Substitutions in a minibinder against a DeoR family transcriptional regulator

The target was a DeoR family transcriptional regulator from Flavobacteriia.

Target sequence: MKKKERQQKIIDEVSINRKVSSSFLSERLDVSEDTIRRDIKQLHDKGLITKVHGGAISNIQKLYHYNEDVIYNREGKVRIAQKAISLIEDGMVIIISGGTTNLMFAKLLPKKLKATVYTYSLPIAMQLTEHPLIETIFIGGKIHRSSMVTTGIDVIQHLSDIRADICFMGVSALDVEHGITDEGYEVSLIKKAMINASNQIVYLASINKLNLIHNYNVCELKEIDMVVTDLEINDPKLKNYISAGLNLL

Starting binder: SRFEPPYSKGVEMSDDALEFQSMRLGIDLDKFLESPEGQDEAAEALRDLADDDEDFAKAFVSQLYKQFGGPEIDPIFEDLVDRVFFRR

In silico complex, binder last:
Amino acid sequence: MKKKERQQKIIDEVSINRKVSSSFLSERLDVSEDTIRRDIKQLHDKGLITKVHGGAISNIQKLYHYNEDVIYNREGKVRIAQKAISLIEDGMVIIISGGTTNLMFAKLLPKKLKATVYTYSLPIAMQLTEHPLIETIFIGGKIHRSSMVTTGIDVIQHLSDIRADICFMGVSALDVEHGITDEGYEVSLIKKAMINASNQIVYLASINKLNLIHNYNVCELKEIDMVVTDLEINDPKLKNYISAGLNLL
Amino acid sequence: SRFEPPYSKGVEMSDDALEFQSMRLGIDLDKFLESPEGQDEAAEALRDLADDDEDFAKAFVSQLYKQFGGPEIDPIFEDLVDRVFFRR
């Protein structure tokens, strides 16, 4: 098989399967993995496929493929997500905000979960399309490029029409004296709209969000329904929060 | 001598946005902080980003320093800025 024909078959396989391993291509095309790696490199350099560790993905798949192994504090976010799953039931109307903790939560949701989920996060909305029994409703608006969430009055207006059973909200900063604060004014307004739209708010706070204060208030400590942490409940870092009456999971 | 992060105009990057963008760009932040290999990988990804949108790359580096910077790792950030924005 000529190199040109072999490389076209690699493009075709990546297009059909969206993601292929070098070992799969090596077996299917009857060439060494070394040959496949060189082919993938050349096709990637031409912009025809995207090289990944151990294989290739389609350029379309690149927009939706996240490397979970590089998520900051991945193990902590998995622990938070697993705890948060215990709080959901079939038939709920759920709001999921943005951030990589909530992305991990969405990824780990049971495939059999029957729910309606509202989100303003593009990556989370895309993740939820892999859950066949979830009705996903994307809250449209102006896209904030760096966080890939929607912003603006359209988001707030949409949230004002919702009555959610539960909201899972990412935490930018948590402090025993100042409660939950955020880095952005507009983000703080949207988070307040999510609070007003929901019967219960569950805040997902990894260890690196503790004892921080930003410039825009979201809620006071005593207004917090629950914080889910990646720490054990007996961790000394949580002592002041427990003494202040914070409901932790 | 403290490291001064690059100025970016019109781009807002929060801690959450940084974490998302690092995942999207394939930049392992733990590996960046802990190893020369992670620093090399981050520099390569950020040079590519800067070629497309220099202000976005500056916002990323500025926020990375805001979240993780300190005297112990200022040389890592000085090297990163040199490699990404000054190609030295």

Every structure and outcome here was predicted by computation, not measured.

1. With alanine 17 to tyrosine and methionine 23 to threonine, the variant was a weaker predicted binder than the start, which remained the working design. Binder Ala17 had rested against target Ser146 and Ser147, and binder Met23 against target Tyr66, Ile71, Thr100 and Leu103. The variant could not be placed reliably. Tyrosine may have crowded the serines, but the two substitutions in helix 1 were not separated.

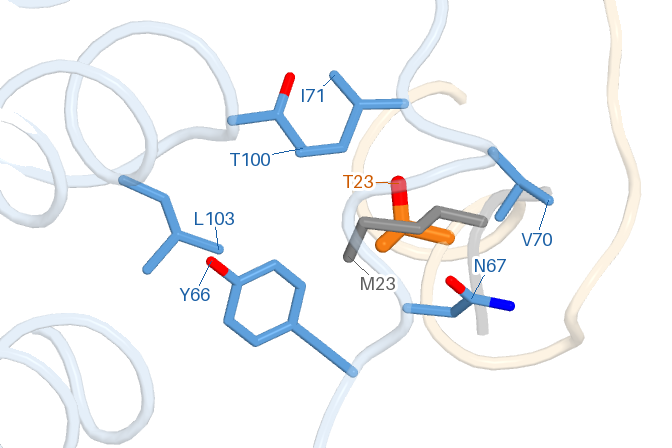
Methionine 23 to threonine near target Tyr66, Ile71, Thr100 and Leu103, with the old side chain gray, the new one orange and target residues blue. In every panel, a dashed line is a polar contact in that particular model; the text goes by what most predictions agree on, which may be fewer bonds.

2. For lysine 66 to arginine, predicted affinity was about the same. Both side chains reached from helix 4 to form a salt bridge with target Glu183, so either positive group seemed to serve. The working design kept lysine.

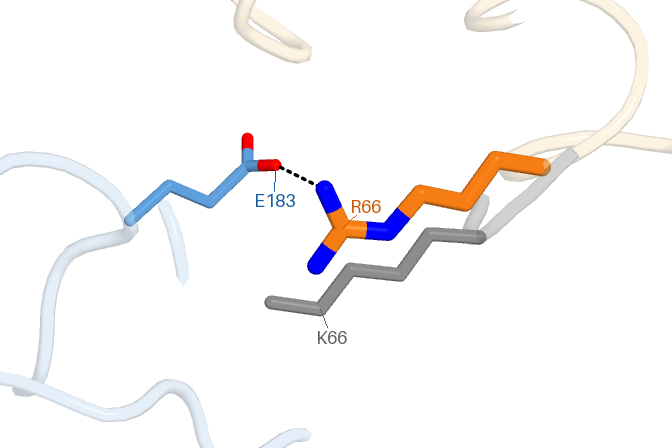
Lysine 66 to arginine, with target Glu183.

3. Phenylalanine 20 to methionine gave a predicted affinity gain and was carried forward. In helix 1, the ring had touched target Pro123 and Met148; methionine kept both and added Gly99 and Thr100. A flexible hydrophobic chain probably followed this surface better than a rigid ring. Nearby, binder Gln21 gained a hydrogen bond to the backbone of target Arg145, and binder Arg24 settled against target Tyr66 and Met148.

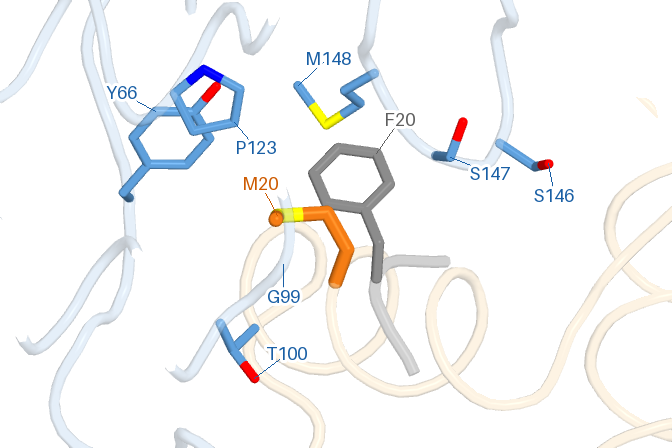
Phenylalanine 20 to methionine among target Gly99, Thr100, Pro123 and Met148.

4. Serine 22 to aspartate plus glutamate 44 to arginine made a far weaker predicted binder, and both were dropped. Binder Ser22 had only grazed target Val70, while binder Glu44 in helix 3 had formed a salt bridge with target Lys51. Reversing that charge could have introduced repulsion, though no dependable complex emerged and the aspartate may also have contributed.

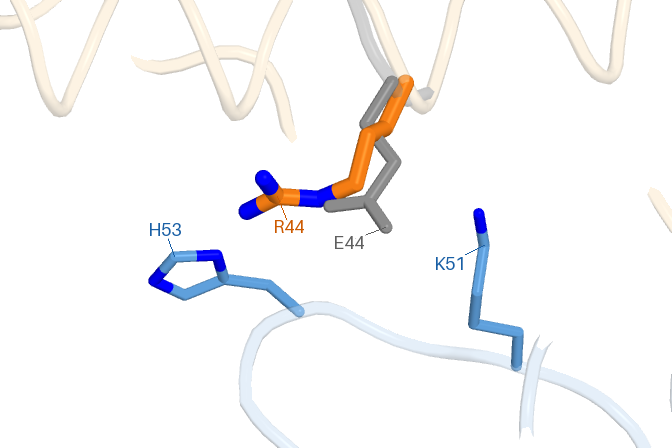
Glutamate 44 to arginine, overlaid on the earlier pose beside target Lys51 and His53.

5. With methionine 20 to glutamate and methionine 23 to glutamine, modelled affinity was greatly diminished versus the working design. Binder Met20 had covered target Gly99, Thr100, Pro123 and Met148, and binder Met23 had met target Tyr66, Ile71 and Leu103. The variant had no clear binding position and was discarded. Burying polar groups, especially a charged one, against these largely nonpolar surfaces was plausibly costly.

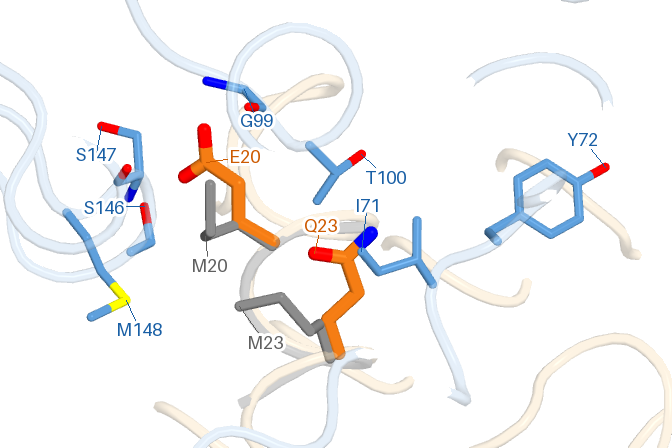
Methionine 20 to glutamate and methionine 23 to glutamine, overlaid on the earlier pose near target Ile71, Gly99, Thr100 and Met148.

6. Isoleucine 27 to lysine, aspartate 28 to histidine, aspartate 48 to serine and aspartate 53 to serine together gave a large predicted affinity loss, and none was kept. In the binder's loops, Ile27 had brushed target Val70, Asp28 had leaned on it, and Asp53 had paired with target Arg145. Binder Asp48 had no lasting target contact. Removing the salt bridge to Arg145 was one possible cause, but the variant's placement was too uncertain to say.

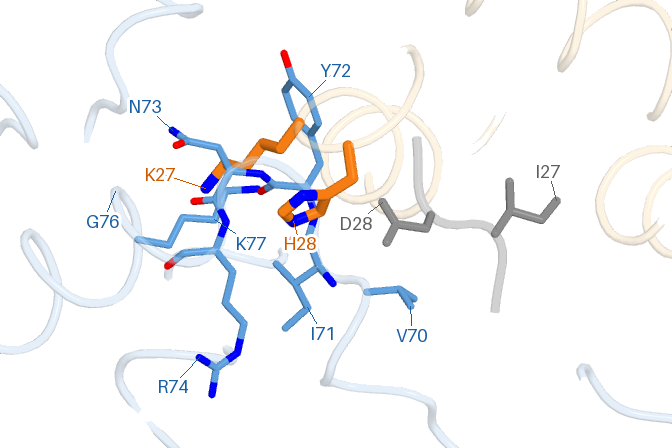
Isoleucine 27 to lysine and aspartate 28 to histidine, overlaid on the earlier pose near target Val70, Ile71 and Tyr72.

7. Glutamine 67 to arginine produced a stronger predicted binder, which became the working design. The glutamine in helix 4 had scarcely reached target Asn208, whereas arginine lay against target Tyr72. Its longer chain and flat, positive end group suit an aromatic ring, which may explain the gain.

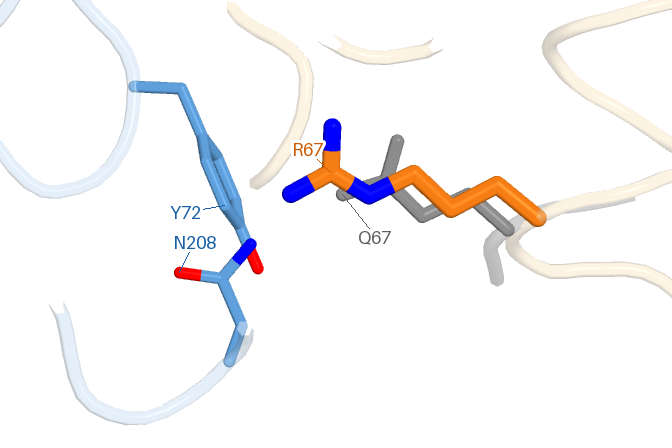
Glutamine 67 to arginine, with target Tyr72 and Asn208.

8. With glutamate 12 to aspartate and methionine 23 to alanine, predicted affinity improved, and both were adopted. Binder loop residue 12 kept its backbone hydrogen bond to target Ser146 but lost a hydrogen bond to target His144 in this model. Binder residue 23 traded contacts with target Tyr66, Ile71 and Leu103 for a backbone-to-backbone hydrogen bond with target Asn67. Binder Met20 gained target Leu103 and lost Met148, and binder Gln21 no longer packed against target Ser146. The small alanine may have let the backbones approach, though neither substitution was tested alone.

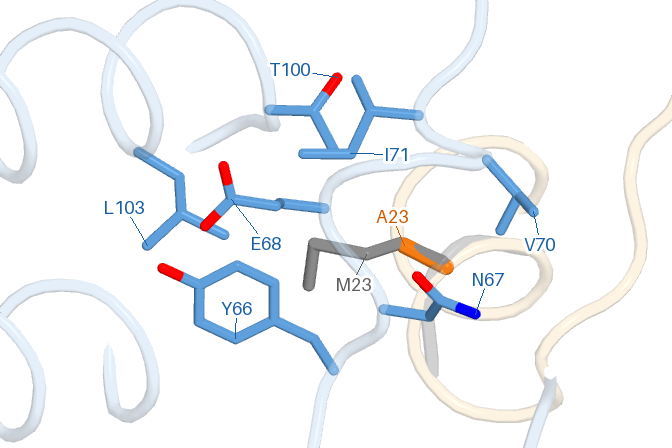
Methionine 23 to alanine near target Tyr66, Asn67, Ile71 and Leu103.

9. Serine 14 to aspartate came out roughly level in predicted affinity, so the working design was unchanged. This binder loop residue still touched target Glu183, but now put a negative charge near both that residue and target Asp182. Binder Asp16 also lost a hydrogen bond to target Ser172. The contacts did not explain why this was tolerated.

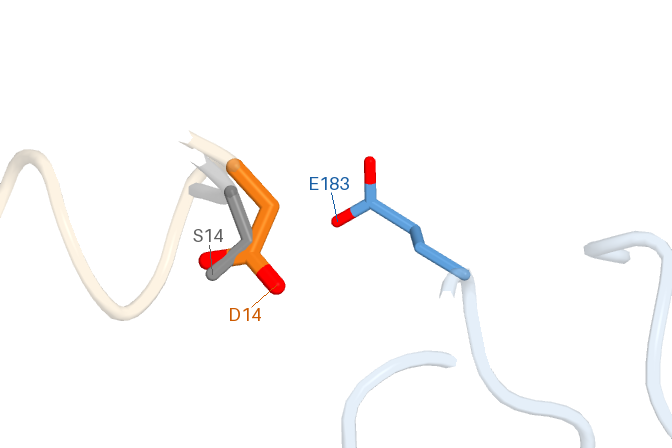
Serine 14 to aspartate beside target Glu183.

10. Glutamine 63 to arginine was predicted to make an about equally effective binder and was not adopted. A marginal contact from helix 4 to target Glu183 became a salt bridge, while binder Glu19 lost a hydrogen bond to target Thr100. The two effects may have cancelled.

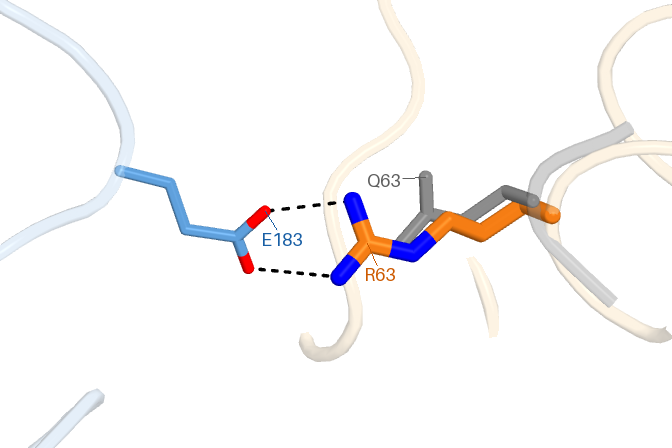
Glutamine 63 to arginine beside target Glu183.

11. When glutamate 4 to valine, serine 14 to aspartate, phenylalanine 56 to leucine and glutamine 63 to arginine were combined, computed affinity improved, and all four entered the working design. Binder residue 4 made no consistent target contact in either form. In helix 4, Leu56 kept the ring's contact with target Ser146 but not Arg145, and Arg63 again paired with target Glu183. Binder Asp14 left target Glu183 and sat near the like-charged Asp182, while binder Asp15 and Asp16 lost hydrogen bonds to target Glu183 and Ser172, respectively. The substitutions at 14 and 63 had each been neutral alone, suggesting that the other two, or the combination, mattered. The contacts offered no clear explanation.

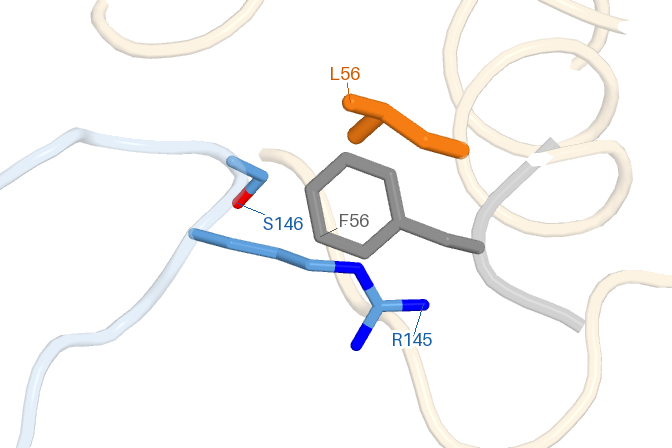
Phenylalanine 56 to leucine, with target Arg145 and Ser146.

12. Alanine 17 to glycine, glycine 26 to tyrosine, aspartate 52 to glutamate and phenylalanine 68 to leucine brought a large loss in predicted affinity and were set aside. Binder Ala17 had contacted target Ser146 and Ser147, binder Gly26 had skimmed target Asn67 and Val70, and binder Phe68 had rested on target Tyr72. Binder Asp52 had no regular target partner. No convincing complex was found. Glycine might have loosened helix 1, tyrosine crowded the loop, or leucine given up useful aromatic packing.

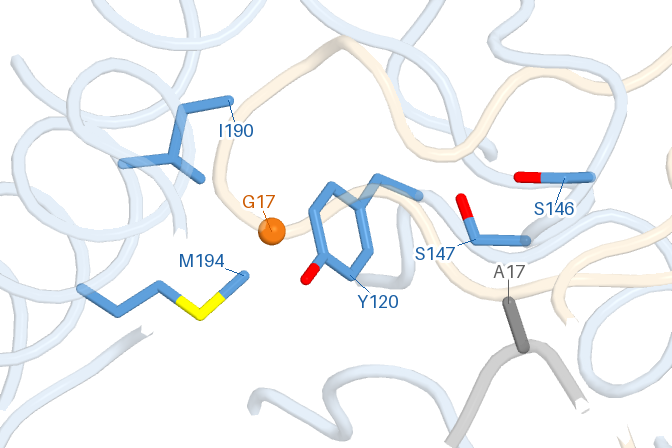
Alanine 17 to glycine, overlaid on the earlier pose near target Tyr120, Ser146 and Ser147.

13. Alanine 17 to leucine made a weaker predicted binder, so alanine stayed. Leucine still touched target Ser146 and Ser147, but its neighbours suffered: binder Asp12 lost its backbone hydrogen bond to Ser146, binder Met13 came away from the same serine, and binder Gln21 lost its bond to the backbone of target Arg145. The extra bulk probably pushed this target loop and the binder apart, consistent with the tyrosine in variant 1.

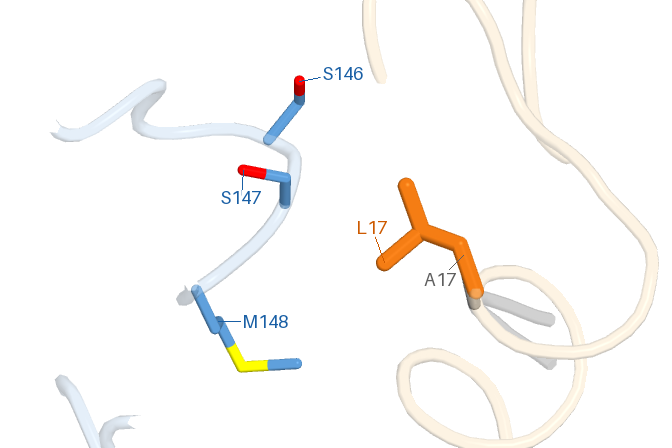
Alanine 17 to leucine, with target Ser146, Ser147 and Met148.

14. With glutamate 41 to aspartate, predicted affinity was essentially retained. Neither side chain at this helix 3 position engaged the target steadily, so shortening it while keeping the charge presumably mattered little. The working design kept glutamate.

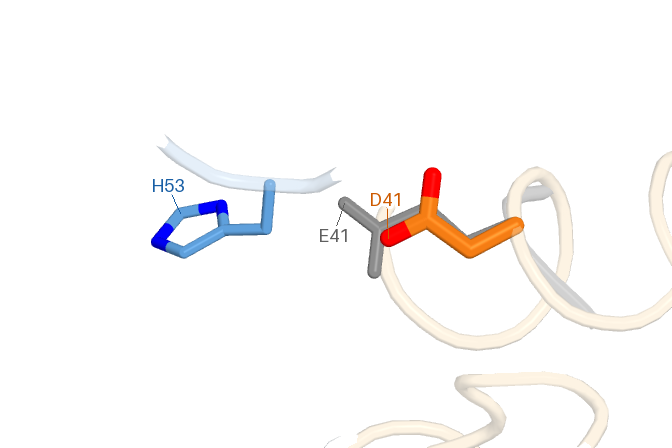
Glutamate 41 to aspartate, with target His53.

15. Aspartate 28 to isoleucine with arginine 67 to methionine led to a large predicted affinity loss, and neither was kept. Binder Asp28 had contacted target Val70, and binder Arg67 target Tyr72. The variant could not be positioned with confidence. Losing the arginine that helped in variant 7 may have contributed, but Asp28 had also been replaced in variant 6, so either position could have been responsible.

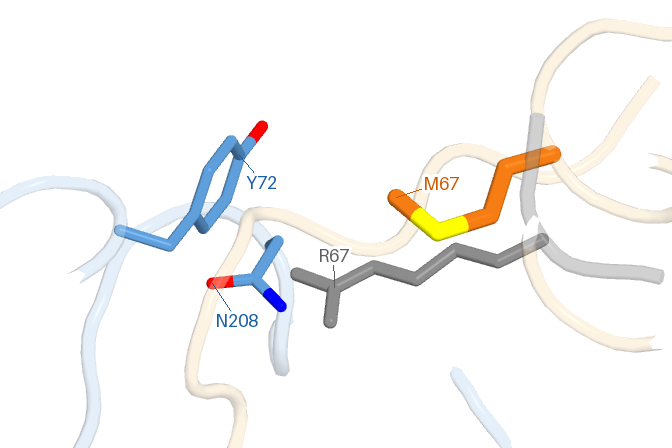
Arginine 67 to methionine, overlaid on the earlier pose beside target Tyr72 and Asn208.

The best design overall was variant 11, predicted to bind far better than the start and with a confidently modelled interface. It differed from the start in carrying Val4, Asp12, Asp14, Met20, Ala23, Leu56, Arg63 and Arg67.

Final sequence: SRFVPPYSKGVDMDDDALEMQSARLGIDLDKFLESPEGQDEAAEALRDLADDDEDLAKAFVSRLYKRFGGPEIDPIFEDLVDRVFFRR

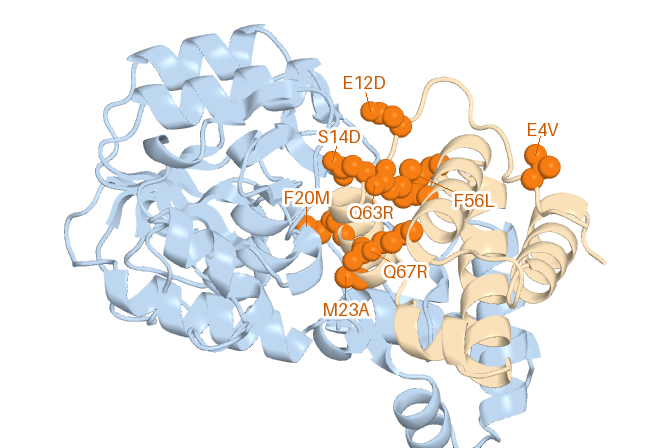
The final complex, with the target pale blue, the binder pale orange and side chains that differ from the start as orange spheres.

The predictions favored a close fit along binder helix 1: a small alanine at 17 against target Ser146 and Ser147, and a flexible, hydrophobic methionine at 20 against target Gly99, Thr100, Leu103 and Pro123. Alanine at 23, bonded to the backbone of target Asn67, was favored together with aspartate at 12. Binder Asp12, Met13, Gln21 and Leu56 held the target stretch from His144 to Ser146, with the His144 hydrogen bond present again in the final model.

At target Tyr72, the predictions favored arginine at binder position 67, alongside binder Glu19, Leu29 and Phe68. Binder Asp16, Glu19, Asp53 and Arg63 supplied opposite charges to target Lys209, Lys77, Arg145 and Glu183, respectively, although the last pair brought no gain alone. The clearest thing to avoid was bulk at binder position 17. On the less certain evidence of combined substitutions, the predictions also disfavored polar residues at 20 and 23, charge reversal at 44, glycine at 17, and replacing binder Asp28, Asp53, Arg67 or Phe68.